# Nanobody swaps against the ubiquitin-like domain of a rice LRR protein

The target is the ubiquitin-like domain of plant intracellular Ras-group-related LRR protein 8 from Oryza sativa subsp. japonica.

Target sequence: PTITVQVKFGGRTIPVEVPAAATAADLKRLLQPLTNVLPRGQRLICKGKVLADAASLSSMQVVNGSKVMLMASQGLH

Starting nanobody, numbered sequentially along the chain: QLQLVESGGGLVQAGGSMRLSCAASRNIFYMWLGWHRQAPGKQRELVAKILFKYPSYADSVKGRFTISRDNTKNTVYLQMNSLKVEDTAVYYCAAIELTESEPYWGQGTQVTVSS

Computed backbone of the complex, before any changes:
């Protein structure tokens, strides 16, 4: 099963279809070509919680239609 | 533009196995990849899709078909086991960029399952 996550980045909303079993790290990899931000420079936040790389989106209660904020940082290595 | 070329189709007895391959002309790592099929007189239907290591299957093929990918060869595969006559169709490889709704399609490969 898949879900569509509404990723908020700057003033943009980027809908991303992703498997419900995927991890936050997987979502960051998908967002790299869409945002030009390396995964390690990304922080994903849903309902005030930072999504840990190893956690599945479903385990963090990210469901179809969830809003996830992408915060990009300087110093990408 | 992305080019997709299917191979591996043909004639097979019911209960048999067949592996389809789809070679892409460029990097497909960030794309949804899939196999669709179209039987005579029917609409094209999704059979399997995969993103990274996460496959998904139509109910009619679960347990019999396995989709996989080799990113170093830009190739996606469909292993079809326990084939049934109703699996007879033209099989199409598809690739969809994450933010796009229109797939790139291959030209199709015929799979015919005889009883």
């Amino acid at each position: 099963p898949t879900i569509t996550v509404q990723v908020k980045f700057g003033g943009r909303t980027i809908p991303v279809e992703v498997p419900a079993a995927a991890t936050a790290a997987d979502l960051k990899r998908l967002l790299q070509p869409l945002t030009n931000v390396l995964p390690r420079g990304q922080r994903l936040i849903c309902k005030g919680k930072v999504l840990a790389d190893a956690a599945s989106l479903s385990s963090m209660q990210v469901v179809n239609g969830s809003k996830v904020m992408l915060m990009a940082s300087q110093g990408l290595h | 533009q992305l080019q997709l070329v299917e191979s591996g189709g043909g004639l097979v007895q019911a209960g048999g196995s067949m592996r389809l391959s789809c070679a892409a002309s460029r990097n497909i790592f960030y794309m949804w990849l899939g196999w669709h099929r179209q039987a005579p007189g029917k609409q094209r239907e999704l059979v399997a899709k995969i993103l990274f290591k996460y496959p998904s299957y139509a109910d009619s093929v679960k347990g019999r078909f396995t989709i996989s990918r080799d990113n170093t060869k830009n190739t996606v595969y469909l292993q079809m086991n326990s084939l049934k006559v109703e699996d007879t169709a033209v099989y199409y490889c598809a690739a969809i960029e994450l933010t796009e709704s229109e797939p790139y399609w291959g030209q199709g490969t015929q799979v015919t399952v005889s009883s």

Every structure and every change in binding described here comes from prediction, not measurement.

## Candidate 1

Q: The starting binder has no reliable pose, so the contacts of its CDR2 residue F52 are unknown. What does F52L do?

A: The swap is computed to be strongly favorable and gives the new running best. L52 rests against target D26 and L30, where a compact hydrophobic side chain probably fits better than a ring.

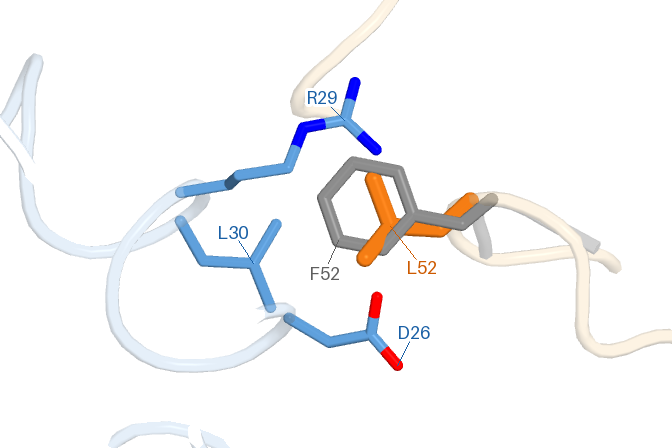
F52L beside target D26, R29 and L30, with the old side chain gray, the new one orange and target residues blue. Each close-up shows one of several predicted models, with close polar atoms joined by dashes; only those that persist from model to model count as bonds in the text.

## Candidate 2

Q: Binder W32, in CDR1, lies against target T2, E17, V18 and P19 and hydrogen-bonds to the E17 backbone. How does W32Y fare?

A: It is computed to be strongly unfavorable, so the running best stands. No reliable pose remains, perhaps because tyrosine cannot reproduce the indole's breadth and hydrogen-bond geometry.

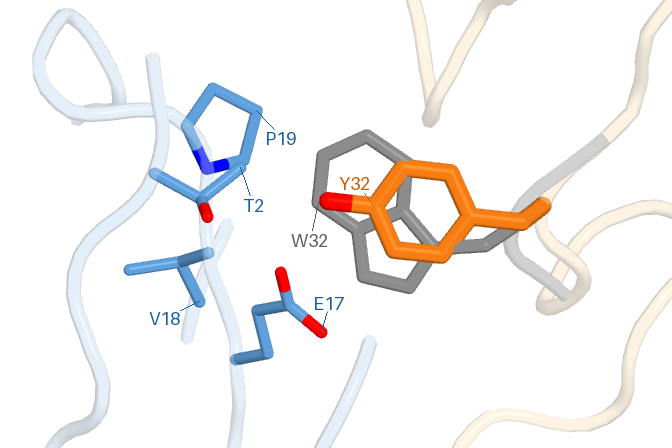
W32Y with target T2, E17, V18 and P19.

## Candidate 3

Q: In the binder's CDR1, F29 makes no lasting contact, while Y30 touches target R29, L30 and P33. What follows from F29E/Y30L?

A: The pair is computed to be strongly favorable and joins the running best. Binder E29 forms a salt bridge with target R29, and the new leucine meets target L30 and P33. Charge pairing, a neater hydrophobic fit or both could be responsible.

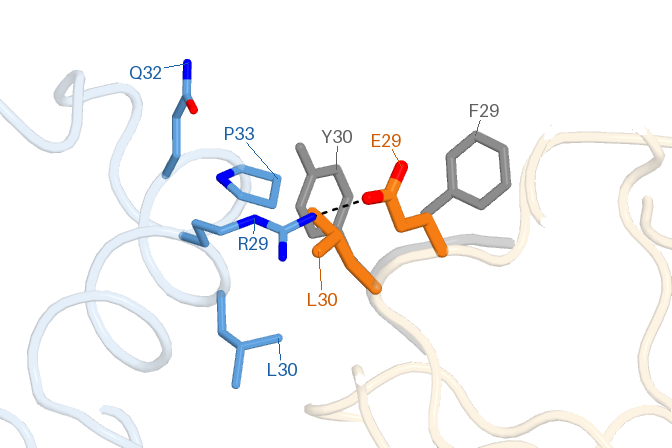
F29E/Y30L with target R29, L30, Q32 and P33.

## Candidate 4

Q: Binder L52 sits against target D26 and L30. What is the effect of L52Q?

A: This swap is computed to be highly unfavorable and is dropped. The binder can no longer be placed with confidence, which suggests that a polar amide is a poor partner for the target's leucine.

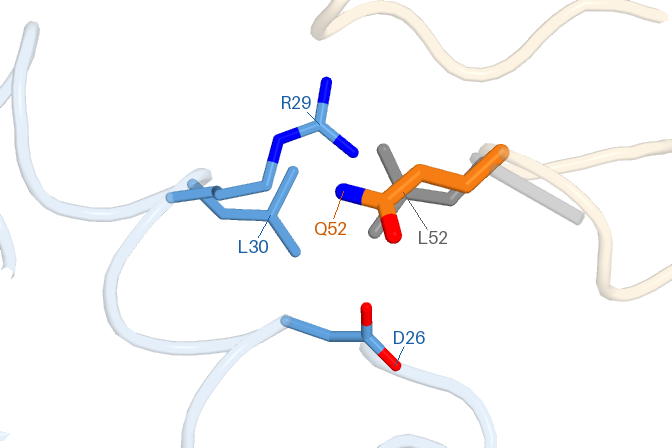
L52Q laid onto the earlier design's pose, near target D26, R29 and L30.

## Candidate 5

Q: Binder E29 pairs with target R29, and binder W32 covers target T2 and E17 through P19. How does E29P/W32V compare?

A: It is computed to be unfavorable by a wide margin and is set aside. P29 only grazes R29, V32 makes no lasting contact, and binder L51 loses target V18. Removing the large ring probably matters, though proline may also distort the loop.

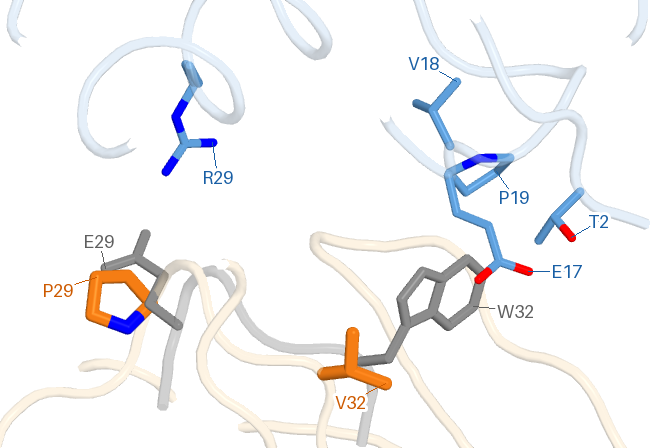
E29P/W32V with target T2, E17, V18, P19 and R29.

## Candidate 6

Q: Binder I96, in CDR3, has no consistent partner on the target. What does I96R do?

A: The change is computed to be favorable and enters the running best. R96 forms a salt bridge with target E17. A long side chain with a polar tip probably suits this acidic strand residue better than isoleucine does.

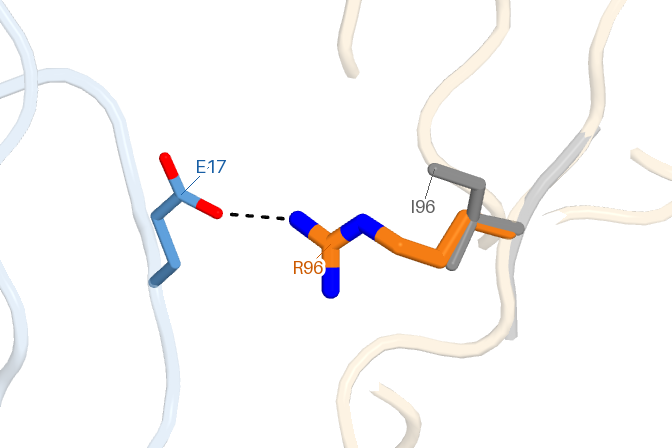
I96R with target E17.

## Candidate 7

Q: In the binder's CDR3, L98 touches target L30, while E100 has no regular contact. What comes of L98V/E100K?

A: Together they are computed to be favorable, and both are carried forward. V98 meets target V16 and makes a backbone-to-backbone hydrogen bond with target E17, while K100 stays unengaged. Binder K49 loses a salt bridge to E17, and binder E29 loses its packing against target R29 but keeps the charge pair. Valine's preference for extended backbones may help, but so may the charge reversal.

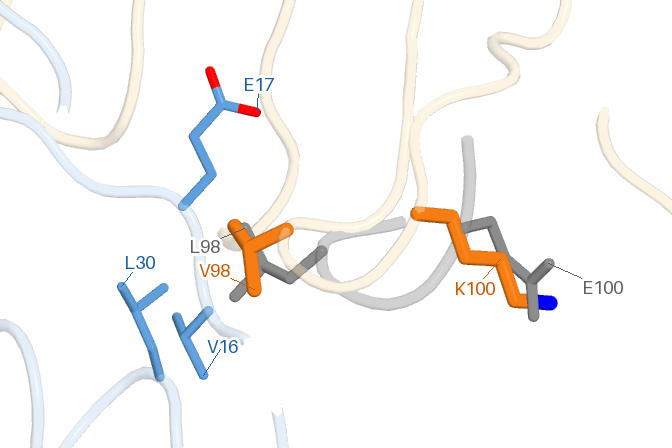
L98V/E100K with target V16, E17 and L30.

## Candidate 8

Q: Binder W32 spans target T2 and E17 through P19, and binder R96 pairs with E17. What happens with W32K/R96D?

A: The candidate is computed to be unfavorable and is not kept. K32 takes over the salt bridge to E17, D96 has no stable contact, and target L30 trades binder L51 for V98. The new charge pair seemingly cannot make up for what the two swaps remove.

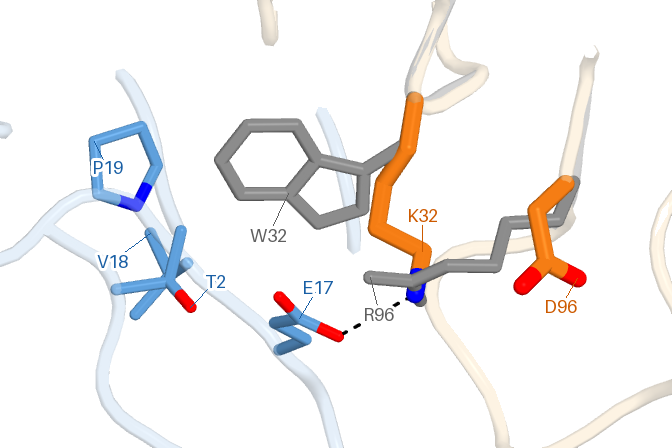
W32K/R96D with target T2, E17, V18 and P19.

## Candidate 9

Q: Binder W32 lies over target T2 and E17 through P19, and binder L52 over target D26 and L30. How does W32K/L52W fare?

A: Computed to be strongly unfavorable, it leaves the running best unchanged. K32 forms a salt bridge with E17, and W52 still touches D26 and L30. Binder L51 and V98 change partners, and binder Y54 loses its packing against D26. Crowding at position 52 may compound the loss of the ring at 32.

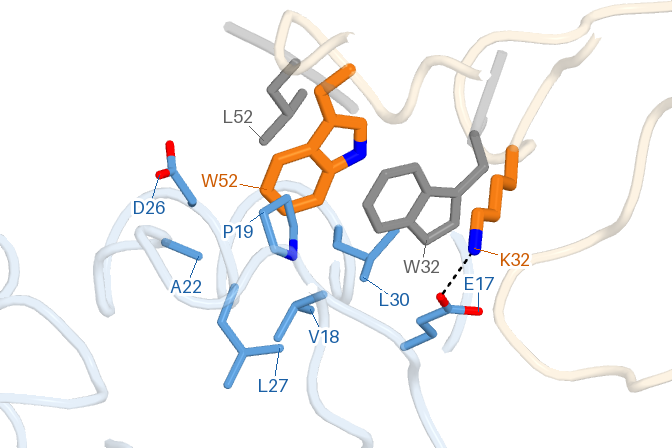
W32K/L52W with target E17, V18, P19, D26 and L30.

## Candidate 10

Q: Binder L30 leans on the target's helical residues R29, L30 and P33. What does L30W do?

A: It is computed to be unfavorable, so leucine stays. Tryptophan reaches the same residues, and the contacts alone do not explain the result.

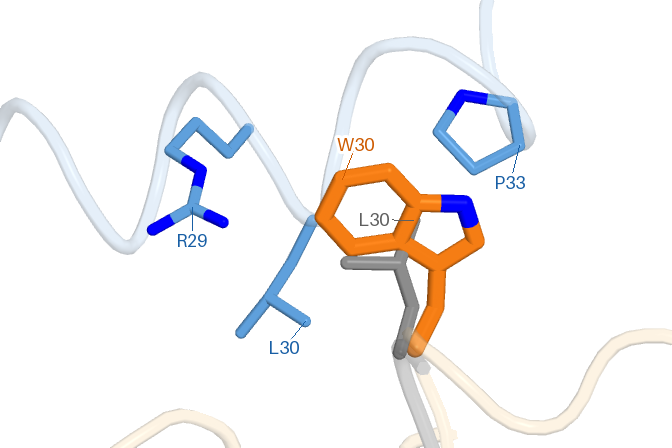
L30W with target R29, L30 and P33.

## Candidate 11

Q: Binder Y54, in CDR2, touches target P19, A21, A22 and D26 and hydrogen-bonds to D26. What is the effect of Y54V?

A: The swap is computed to be unfavorable and is discarded. V54 reaches only P19. Binder K49 gains a hydrogen bond to target T2 and binder K53 a salt bridge to D26, but these apparently do not replace tyrosine's ring and hydroxyl.

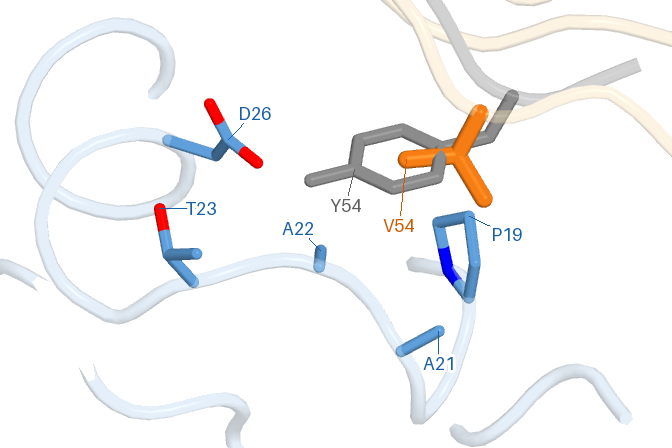
Y54V with target P19, A21, A22, T23 and D26.

## Candidate 12

Q: Binder Y54 reaches across target P19, A21, A22 and D26, while binder R96 pairs with target E17. What about Y54V/R96F?

A: This pair is computed to be strongly unfavorable and is dropped. V54 keeps only P19 and F96 just brushes E17, although binder K49 gains target T2 and binder V98 gains target L30. The setback exceeds that of Y54V alone, suggesting that a wholly nonpolar ring sits poorly beside E17.

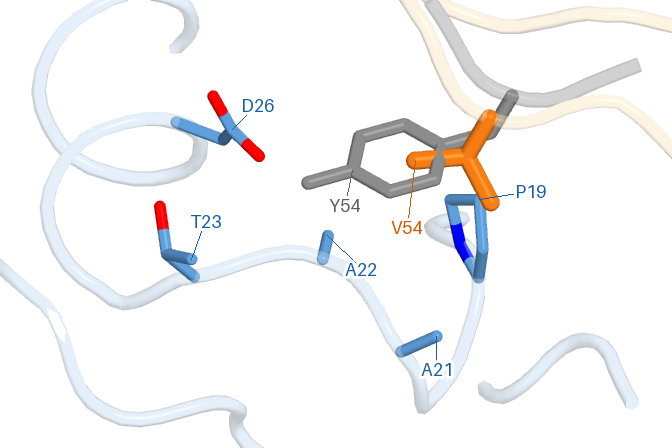
The Y54V swap of this pair, with target P19, A21, A22, T23 and D26.

## Candidate 13

Q: Binder E29 and R96 form salt bridges with target R29 and E17, respectively. How does E29Y/R96K compare?

A: It is computed to be about neutral, and the running best stands. Y29 lies against R29 and hydrogen-bonds to it, K96 keeps the bridge to E17, and binder K49 gains a hydrogen bond to target T2. Each new residue plausibly fills its predecessor's role, though opposing effects could cancel.

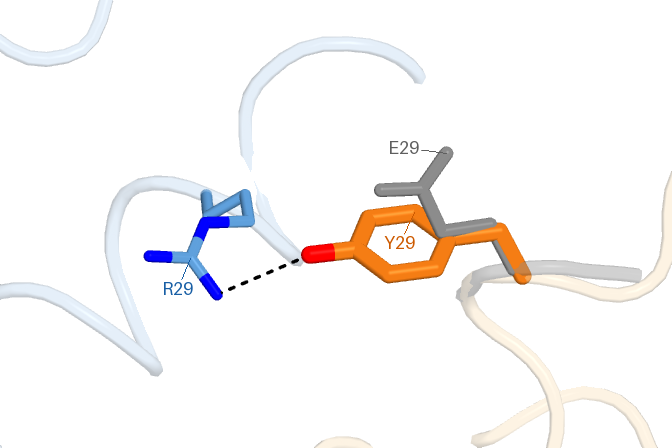
The E29Y swap of this pair, with target R29.

## Candidate 14

Q: Binder V98 touches target V16 and bonds backbone to backbone with target E17. What does V98H do?

A: Histidine is computed to be highly unfavorable, so valine remains. H98 keeps those contacts and adds packing and a hydrogen bond to the backbone at target L30, but binder T99 loses target L34. The larger, more polar ring may displace the loop.

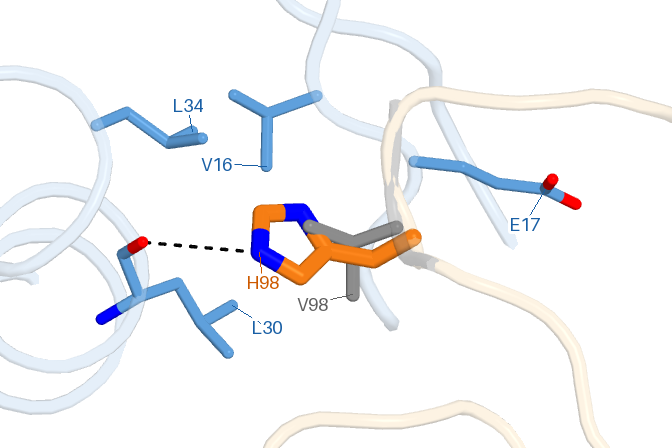
V98H with target V16, E17, L30 and L34.

## Candidate 15

Q: Binder T99, in CDR3, rests on target L34. What follows from T99L?

A: The change is computed to be unfavorable and is not adopted. L99 touches target P15 as well as L34, but binder V98 loses its backbone hydrogen bond with target E17. The added packing probably comes at the expense of the loop's alignment with the strand.

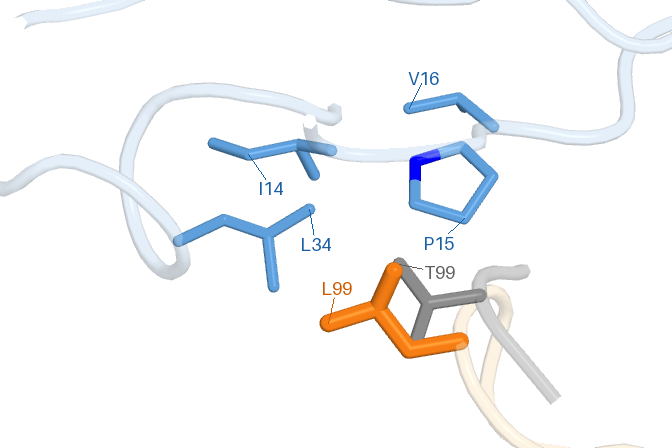
T99L with target I14, P15, V16 and L34.

## Candidate 16

Q: Binder E29 makes a salt bridge with target R29. How does E29D fare?

A: The swap is computed to be roughly neutral, and E29 is retained. The shorter D29 hardly reaches R29, while binder K49 gains a hydrogen bond to target T2. The bridge may contribute little, or the new bond may offset its loss.

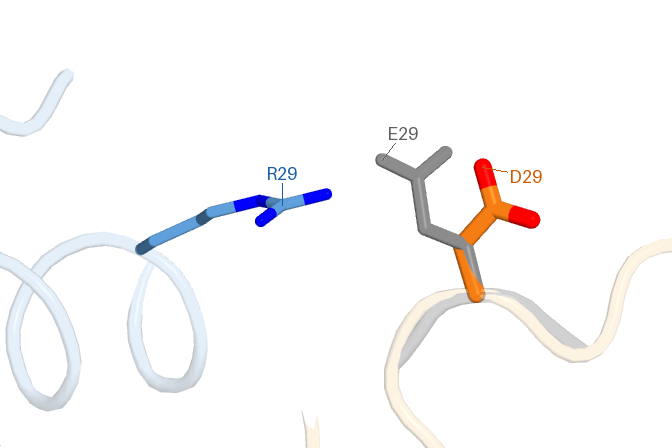
E29D with target R29.

## Candidate 17

Q: Binder W32 still covers target T2 and E17 through P19, bonding to the E17 backbone. What does W32Y do in the present running best?

A: It is again computed to be strongly unfavorable and is rejected. This time the binder has a pose, but Y32 touches only E17. The smaller ring appears unable to cover this surface.

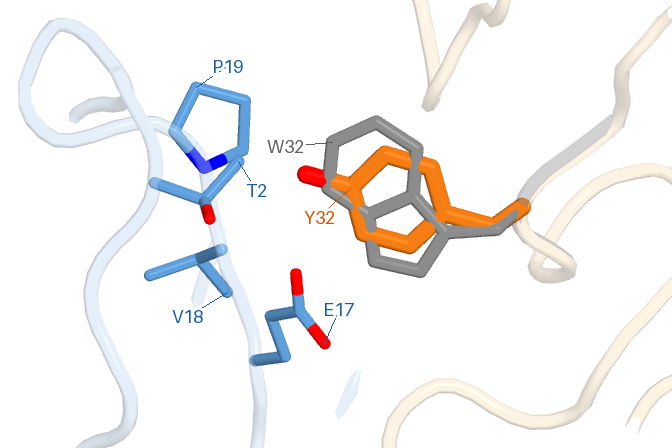
W32Y with target T2, E17, V18 and P19.

## Candidate 18

Q: Binder S56, in CDR2, has no lasting contact, while binder W32 meets target T2 and E17 through P19. What comes of W32Y/S56D?

A: The pair is computed to be strongly unfavorable and is left behind. Y32 touches E17 and P19 without the backbone hydrogen bond, and D56 merely skims target P1. Since W32Y alone fares similarly, it probably accounts for the result.

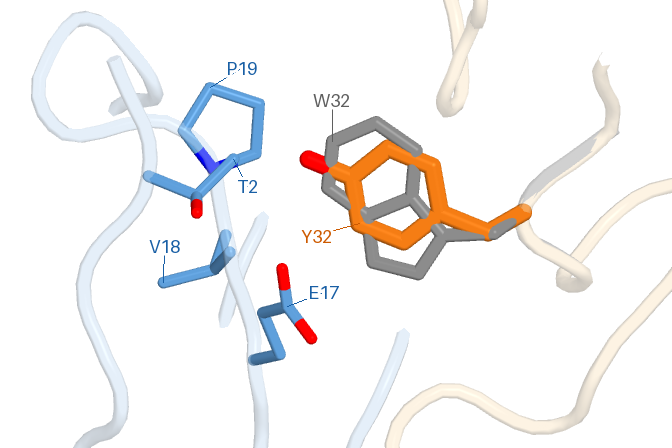
The W32Y swap of this pair, with target T2, E17, V18 and P19.

## Candidate 19

Q: Binder R96 holds a salt bridge with target E17. What is the effect of R96Y?

A: It is computed to be essentially neutral, so R96 stays. Y96 scarcely meets E17, while binder K49 gains a hydrogen bond to target T2 and binder V98 reaches target L30. The salt bridge seems replaceable. F96 came with similar contacts in candidate 12, so tyrosine's polar hydroxyl may be what makes it acceptable.

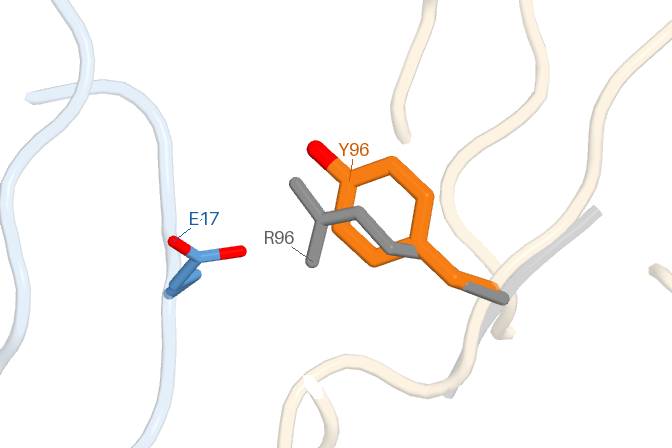
R96Y with target E17.

## The best design and what the target wants

The best design overall is candidate 7, which carries F29E/Y30L/F52L/I96R/L98V/E100K. It is computed to be far more favorable than the start, with a confidently predicted interface.

Final sequence: QLQLVESGGGLVQAGGSMRLSCAASRNIELMWLGWHRQAPGKQRELVAKILLKYPSYADSVKGRFTISRDNTKNTVYLQMNSLKVEDTAVYYCAAREVTKSEPYWGQGTQVTVSS

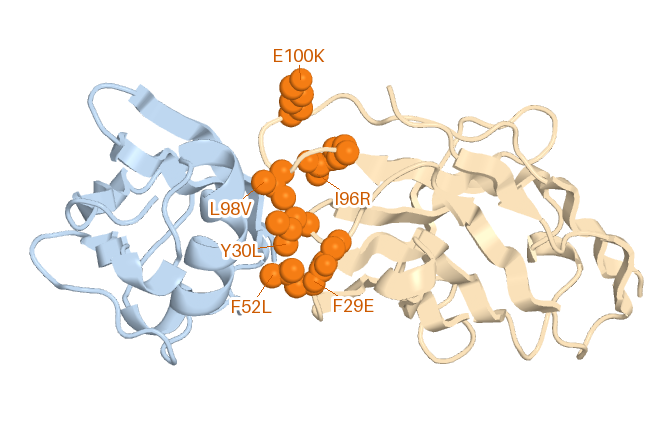
The final complex, with the target pale blue, the binder pale orange and side chains that differ from the start as orange spheres.

The predictions favor a binder that covers both the target's strand around V16 to P19 and its helical face from D26 to L34. On the strand, they favor tryptophan at binder position 32, with its broad ring and hydrogen bond to the target backbone. They also favor compact, branched V98 and T99, which appear to let CDR3 pair with the backbone of target E17.

On the helical face, they favor leucines at binder positions 30 and 52. Binder L51, never varied, links target V18 and P19 to target L30, while Y54 supplies a ring over the target's loop and a hydrogen bond to D26.

Binder positions 29 and 96 are more tolerant. Glutamate, aspartate or tyrosine can face target R29, and a long, polar-tipped arginine, lysine or tyrosine can face target E17, although Y29 and K96 appear only together.

The predictions argue against replacing W32, shrinking Y54 to valine, placing glutamine or phenylalanine at 52, using a wholly nonpolar residue at 96, and adding bulk at 30, 98 or 99, even where that bulk brings extra contacts.